Student: How does a small helical binder grip a site where aromatic and aliphatic side chains lie among polar and charged ones?

Tutor: It has to cover the greasy surface without stranding polar groups away from water or pushing like charges together. That is the problem posed by this target, a VapC family toxin of a type II toxin-antitoxin system from Deinococcus. Every structure and binding effect we discuss is predicted by computation, not measured in a laboratory.

Student: The target sequence is: MIVLDASALLTYFFGEPGADQVEKRLPGSVMHTVNYAEVLSKLAERGLAPKAAEHQLEQAGLSQVIRIDAGTSADALAVARLRPLTRAAGLSLGDRYCLALADRLGVAAATTDRSWGTLDLGIPVEVLR

The starting minibinder, with 63 residues, is: MSEKERKAEKLLEILEKQEKEFPDQLKELLEEVKEKRAKGEEIDPDSVNLEMMRRIFQFLMSQ

This is the structural model for those sequences.
Amino acid sequence: MIVLDASALLTYFFGEPGADQVEKRLPGSVMHTVNYAEVLSKLAERGLAPKAAEHQLEQAGLSQVIRIDAGTSADALAVARLRPLTRAAGLSLGDRYCLALADRLGVAAATTDRSWGTLDLGIPVEVLR
Amino acid sequence: MSEKERKAEKLLEILEKQEKEFPDQLKELLEEVKEKRAKGEEIDPDSVNLEMMRRIFQFLMSQ
């Protein structure tokens, strides 16, 4: 089991460099609801209404492959604690929710962003290229 | 009937329904899956599901 950030799933959908490595990790993976909102937001920017995008993802069977974690209030505290440790690498709020979830579940976080590979957080990170 | 076969049947139902809406994107994928099943070859439902989603969303993002 591995936790995906939004960049990983979007890299797969767009066919960008790293998409093949992401594909190998997708079955049985988990995504925080905040990162899922980022995915839906990207689709909305391209003109696909969020409810239609969510419906299409469900009709295509997203829940058969990826589990969306609803999150907990403890995630907000973990995200705040991560801010000073990730600021220099430029990680977003959503990136910190991904890391917080990985820490809570005791599994690695996966990303296509190479800057995560420089972090020493005590949370395992896989950079998928 | 095994759990793998039931998952494959559910995938085929989803793929057939989606192909009606996205024929250009999914016709070849659907035919490949049907051929493998007719030959008794195993399919990986997760891999097919992911490829279907990828093709649909690449098309939607190209609009």

How do they meet?

Tutor: Mostly through the binder's third helix, which lies against target residues including Tyr12, Phe13, Leu43, Ala60 and Val65. Its first helix reaches target Gln59 and Ala60. Each step mutates the best binder so far, the baseline, and is compared with it.

Student: What does Ile14Asp + Gln18Ile + Met52Gln do?

Tutor: Predicted binding is reduced. In the baseline, binder Ile14 in helix 1 and Met52 in helix 3 rest against target Ala60, while binder Gln18 meets target Gln59. The mutant cannot be placed reliably. Surrounding an alanine's methyl group with polar side chains may be costly, but no single mutation can be blamed.

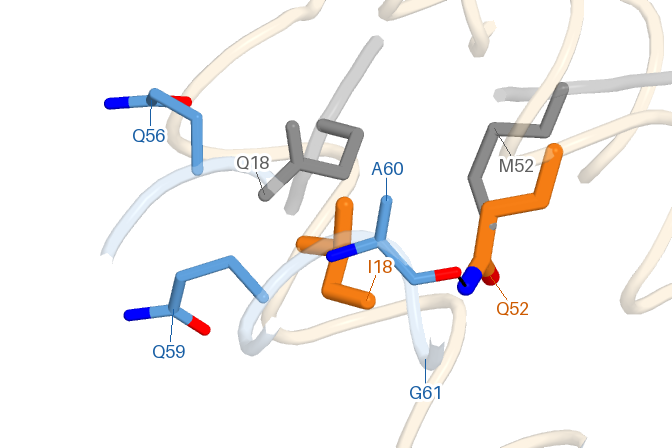
Gln18Ile and Met52Gln near target Gln56, Gln59 and Ala60, with old side chains gray, new ones orange and target residues blue. Dashes in these pictures mark polar contacts in a single prediction; the text counts only contacts that most of the models share.

Student: And Ile14Val + Gln18Asn + Leu50Asn?

Tutor: Computed binding goes down sharply, and no dependable complex emerges. Binder Leu50, in helix 3, ordinarily sits among target Tyr12, Leu26, Pro27 and Val65. An amide probably suits that nonpolar patch badly, though the two shortened helix 1 side chains may contribute.

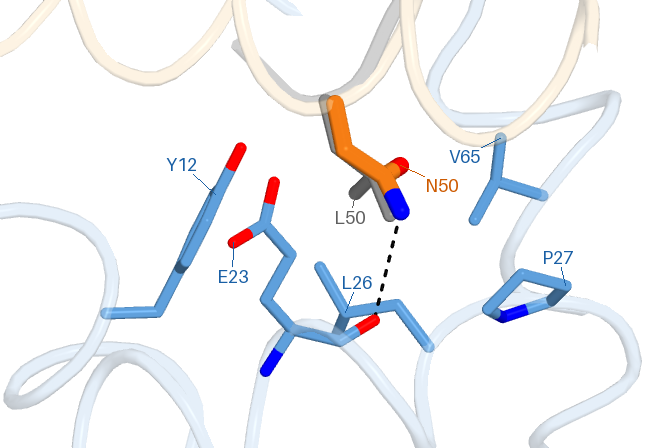
Leu50Asn beside target Tyr12, Leu26, Pro27 and Val65.

Student: What about Met53Gln alone?

Tutor: It is a poorer predicted binder. Met53, on the binder's third helix, touches target Ala60 and Leu62. Glutamine has similar reach, but its amide needs hydrogen-bond partners that those side chains cannot offer. That is an inference, since the mutant's placement is uncertain.

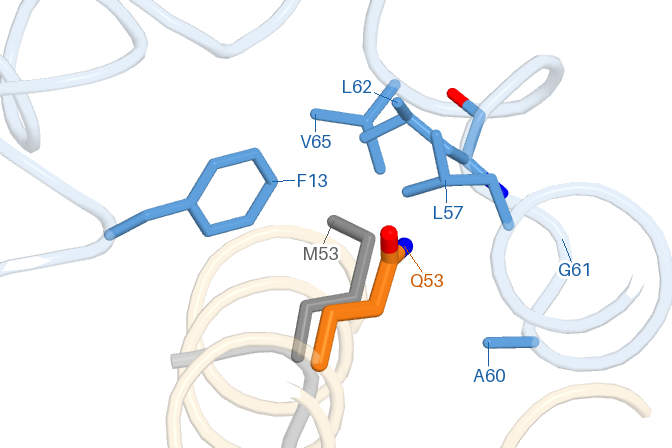
Met53Gln with target Phe13, Leu57, Ala60 and Leu62.

Student: How does Leu50Trp fare?

Tutor: The predicted effect is strongly negative, with no trustworthy binding geometry. Tryptophan is hydrophobic, but its double ring may be too bulky for the space leucine occupies between target Tyr12, Leu26 and Val65.

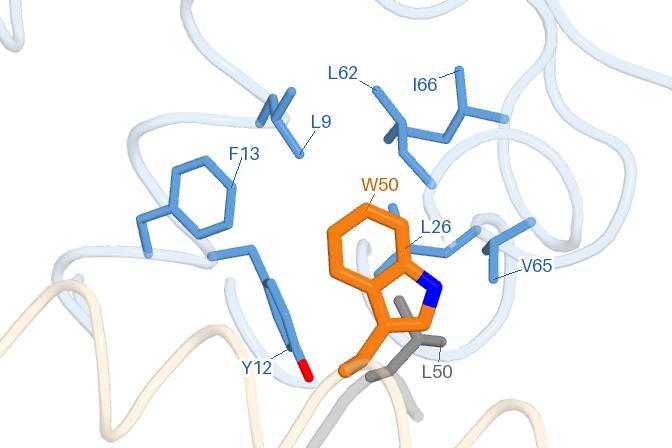
Leu50Trp among target Tyr12, Phe13, Leu26 and Val65.

Student: What follows from Gln18Glu + Asn49Gln + Leu50Phe?

Tutor: This step is computed to be very unfavorable, and the new contacts are unresolved. It lengthens binder Asn49, which leans on target Val65, and adds a charge near target Gln59. A ring at binder position 50 again suggests crowding, although it is not isolated here.

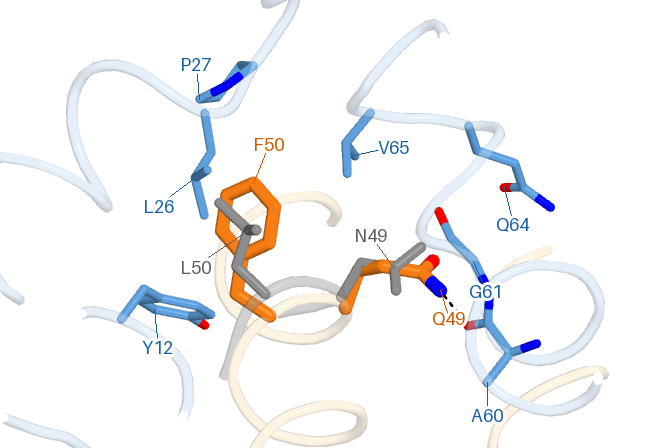
Leu50Phe and Asn49Gln near target Tyr12, Leu26, Gln64 and Val65.

Student: And Gln18Asp + Leu50Thr + Arg54His?

Tutor: Predicted binding is greatly reduced, without a reliable arrangement to inspect. Binder Leu50 and Arg54 both lie against target Tyr12 in the baseline. A small polar threonine and a shorter histidine might leave that ring poorly covered, and aspartate may fall short of target Gln59.

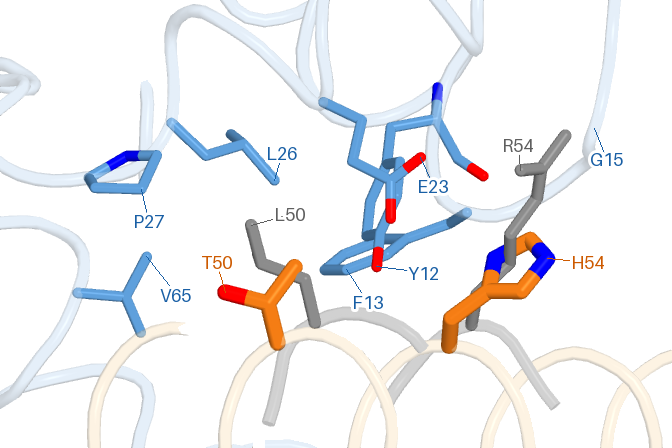
Leu50Thr and Arg54His around target Tyr12, Phe13 and Leu26.

Student: What happens with Leu11Ala?

Tutor: Computed binding goes up, and this design replaces the starting one as the baseline. Neither leucine nor alanine at this helix 1 position keeps a consistent contact with the target, so the contacts do not explain the gain.

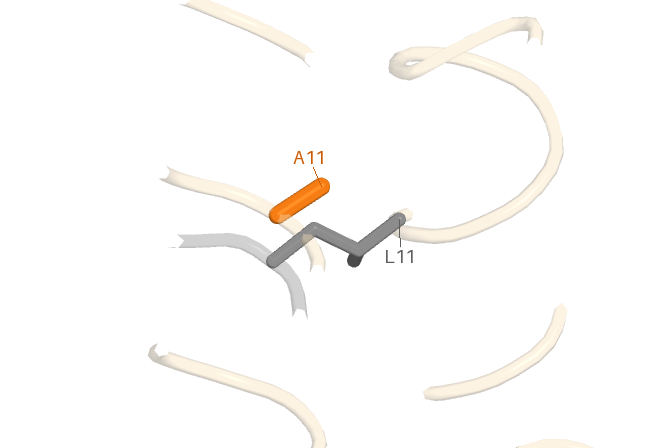
Leu11Ala, with no target residue near enough to be drawn.

Student: What does Leu50Lys do on that baseline?

Tutor: It gives a much poorer predicted binder, with no well-defined position on the target. Replacing leucine against target Leu26, Pro27 and Val65 would probably force lysine's charged end partly out of water, which is expensive.

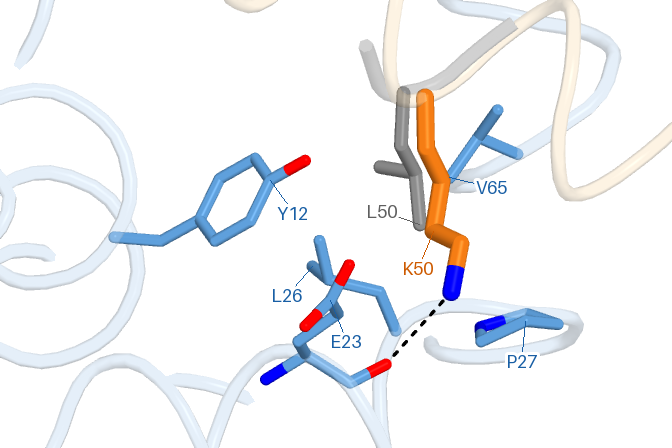
Lysine replacing binder Leu50 near target Tyr12, Glu23, Leu26 and Val65.

Student: And Met53Leu?

Tutor: Predicted binding is greatly improved, so Leu53 joins Ala11 in the baseline. Methionine contacts target Ala60, Leu62 and Val65; leucine keeps the first two and trades Val65 for Gly61. Binder Ile14 now reaches target Gln64, and binder Gln18 hydrogen-bonds to the backbone of target Gln59, although binder Met52 leaves target Ala60. The shorter, less flexible leucine may stay buried while letting helix 1 settle closer.

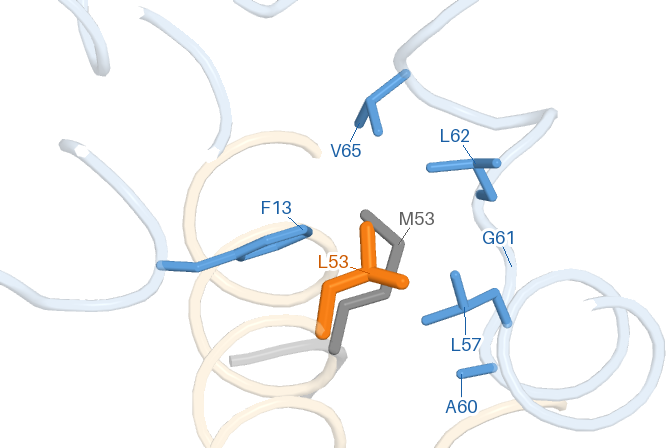
Met53Leu beside target Ala60, Gly61, Leu62 and Val65.

Student: What is the effect of Ile14Val by itself?

Tutor: Computed binding falls steeply. Binder Ile14 spans target Ala60, Gly61 and Gln64, whereas valine only grazes target Gln59. Binder Arg54 also loses its hydrogen bond to the backbone of target Tyr12. Removing a single carbon seems to leave helix 1 without enough reach.

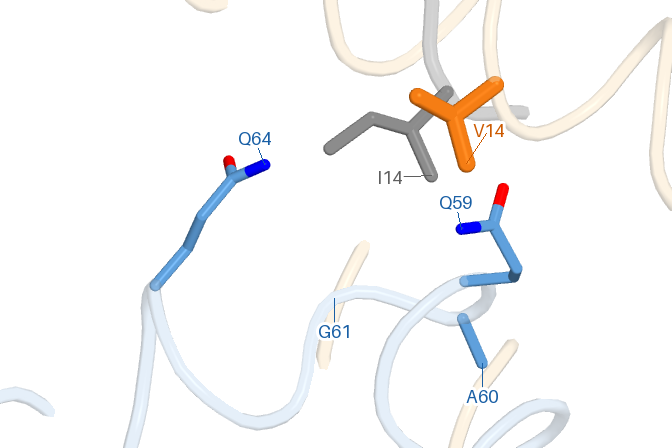
Ile14Val opposite target Gln59, Ala60, Gly61 and Gln64.

Student: How about Ile14Leu + Leu53Phe + Ile56Val?

Tutor: The combination is computed to be strongly unfavorable. Binder Phe53 spreads onto target Tyr12, Phe13, Leu57 and Val65, and binder Val56 still meets target Ala60. But the binder shifts: its Leu14 retains only target Gln64, and its Leu50 loses a backbone hydrogen bond to target Tyr12. The ring may wedge the binder out of position, though the mutations cannot be separated.

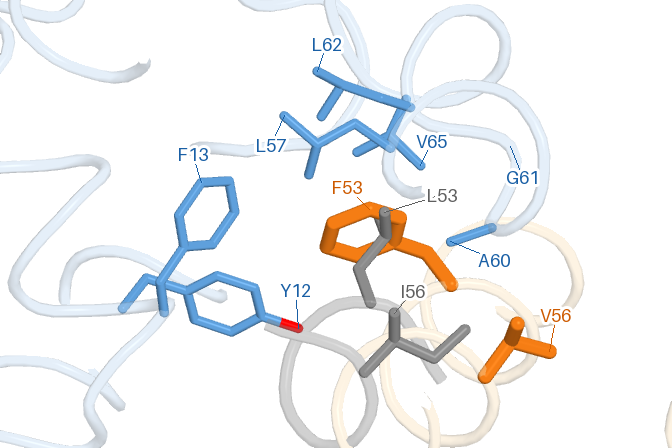
Leu53Phe and Ile56Val with target Tyr12, Phe13, Leu57 and Ala60.

Student: What does Leu50Val give?

Tutor: A much poorer predicted binder. Valine keeps the backbone hydrogen bond to target Tyr12 but no longer nestles against that residue, and it picks up target Glu23. Binder Glu51 now sits close to that same glutamate, while binder Leu53 leaves target Ala60, Gly61 and Leu62. Charge repulsion and disturbed packing are both plausible costs.

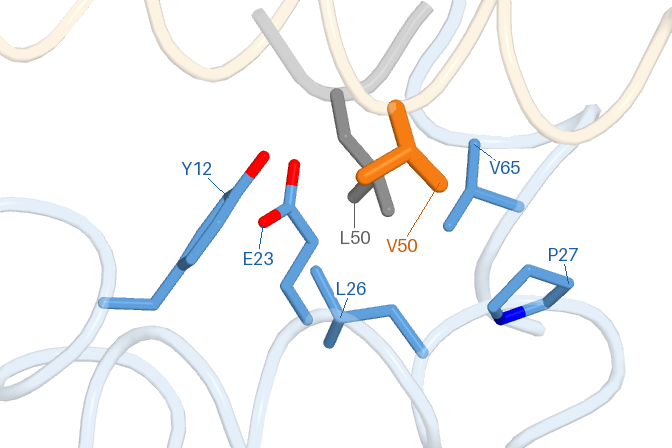
Leu50Val near target Tyr12, Glu23, Leu26 and Pro27.

Student: And Glu21Lys?

Tutor: The predicted effect is large and negative. Glu21, in the binder's first helix, has no lasting target contact in this baseline, and lysine merely brushes target Gln59. Elsewhere, binder Ile14 loses target Gln64 and binder Arg54 loses its hydrogen bond, while packing on target Leu57 increases. The charge reversal may alter the seating, but the local contacts do not explain so large a loss.

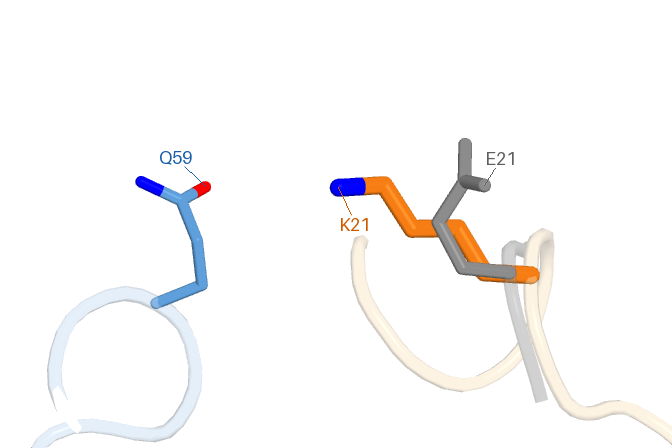
Glu21Lys beside target Gln59.

Student: What comes of Leu60Gln?

Tutor: Predicted binding is markedly reduced. Binder Leu60, late in helix 3, contacts target Leu48 and Gln56. Glutamine gains a hydrogen bond to Gln56 but gives up Leu48. Since water can also satisfy an amide, the new bond probably fails to repay the lost hydrophobic contact.

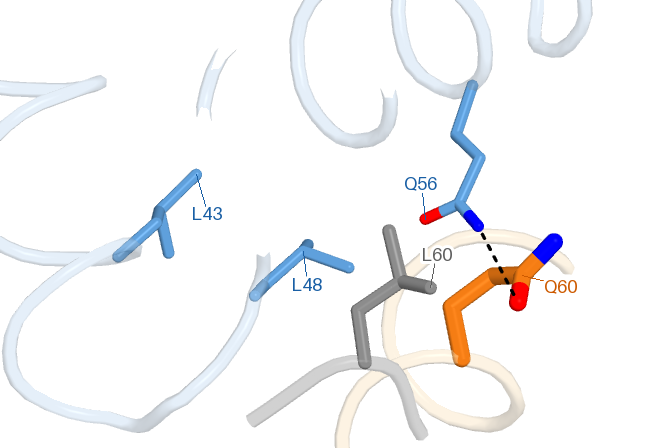
Leu60Gln with target Leu43, Leu48 and Gln56.

Student: How does Ile14Met compare?

Tutor: Computed binding goes down a long way. Methionine keeps target Gly61 and Gln64 but misses Ala60, as valine and leucine do at this position. Isoleucine's particular mix of length and branching near the backbone appears to matter beyond hydrophobicity.

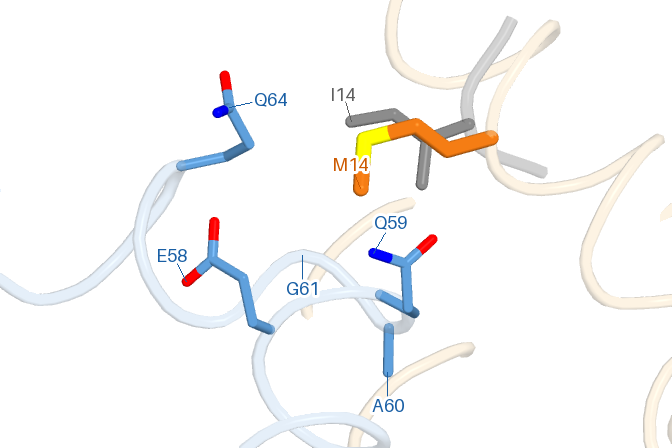
Ile14Met facing target Ala60, Gly61 and Gln64.

Student: What about Asn49Thr + Leu50Val + Glu51Ile?

Tutor: This is a better predicted binder, and all three mutations enter the baseline. Binder Thr49 keeps target Val65 and adds Gly61. Binder Val50 exchanges target Pro27 for Glu23, this time staying against Tyr12. Where binder Glu51 only skims that tyrosine, Ile51 hydrogen-bonds to it through the backbone. Binder Leu53 also gains target Phe13 and Leu57.

Because Leu50Val alone is computed to be very unfavorable, its companions must make the difference. Removing the negative charge near target Glu23 is a reasonable explanation, but Thr49 may share the credit.

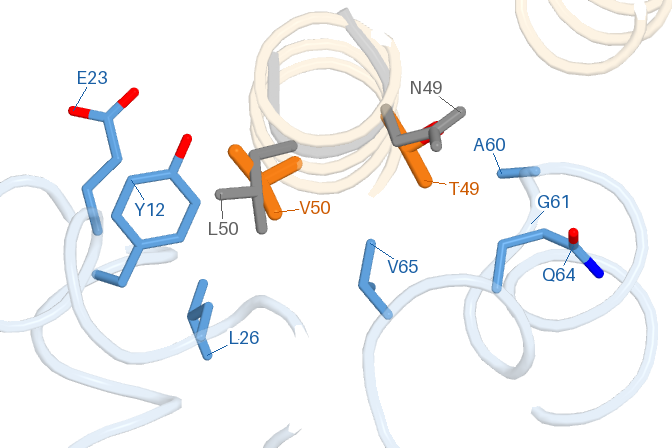
Leu50Val and Asn49Thr among target Tyr12, Glu23, Gly61 and Val65.

Student: And Lys27Glu + Glu28Asp + Met61Leu?

Tutor: Predicted binding is essentially unchanged, so the baseline stays. The two helix 2 positions make no persistent target contact before or after. In helix 3, Leu61 keeps target Phe14 and Leu43, dropping methionine's contacts with target Lys42 and Arg46 for Phe13 and Leu48. The exchanges may roughly cancel.

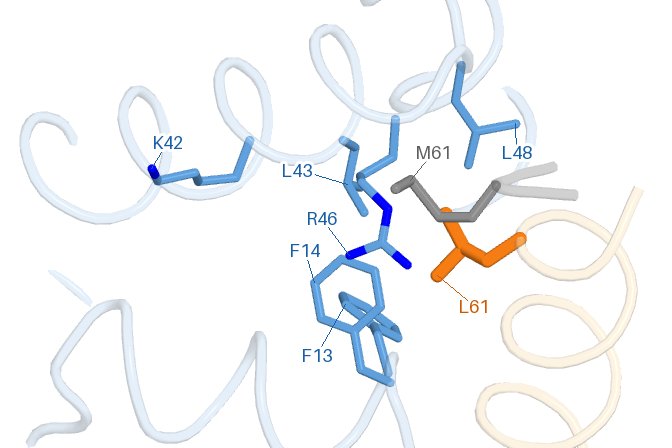
Met61Leu near target Phe14, Leu43, Arg46 and Leu48.

Student: What does Phe57Met do?

Tutor: The predicted effect is about neutral, and the mutation is not kept. Binder Phe57, in helix 3, contacts target Leu10, Phe13, Phe14 and Leu43; methionine reaches target Phe13, Leu43 and Leu57. A flexible nonpolar chain apparently serves this hydrophobic patch about as well as a ring.

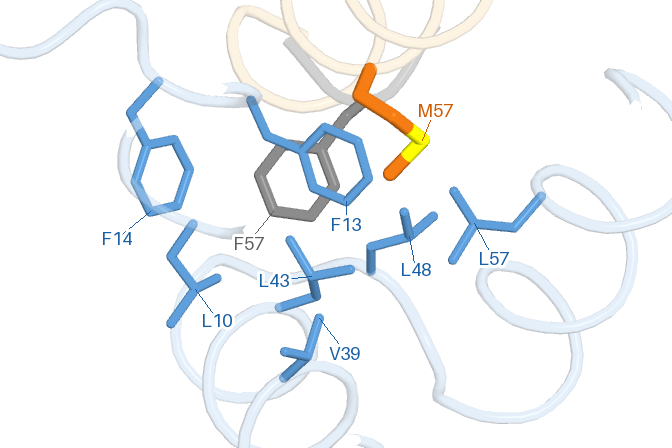
Phe57Met among target Leu10, Phe13, Phe14, Leu43 and Leu57.

Student: Which design comes out best overall?

Tutor: The one carrying Leu11Ala + Asn49Thr + Leu50Val + Glu51Ile + Met53Leu. It is a far better predicted binder than the start, with a confidently modelled interface.

Its sequence is: MSEKERKAEKALEILEKQEKEFPDQLKELLEEVKEKRAKGEEIDPDSVTVIMLRRIFQFLMSQ

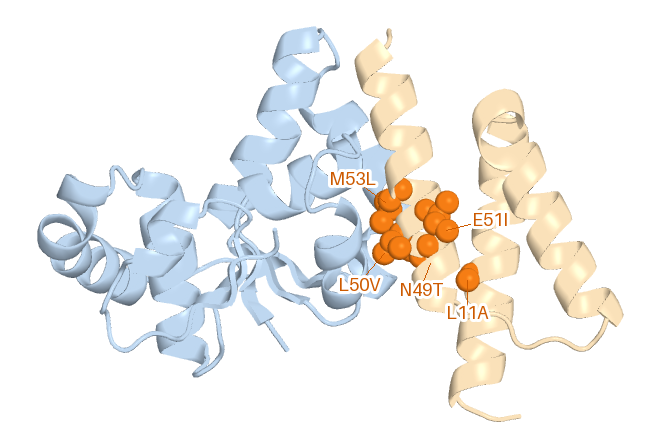
The whole final complex, with the target pale blue, the binder pale orange and side chains that differ from the start as orange spheres.

Student: So what does this target want from a binder?

Tutor: The predictions favor a closely fitted nonpolar face on helix 3. At binder position 53 they prefer leucine, against target Phe13, Leu57, Ala60 and Leu62. Binder position 50 suits a modest aliphatic side chain beside target Tyr12: leucine, or valine when accompanied by Thr49 and Ile51. Binder Leu60 covers target Leu48, and from helix 1, Ile14 covers target Ala60. Hydrogen bonds involving target Tyr12 and the backbone of target Phe13 complement this packing. Binder positions 57 and 61 look more forgiving, each tolerating the nonpolar replacement tried.

The predictions argue against polar, charged or aromatic side chains at binder position 50, glutamine at 53 or 60, lysine at 21 and even conservative replacements of Ile14. They also suggest keeping negative charge away from target Glu23, and judging neighboring mutations together, since the same side chain can fare differently in different company.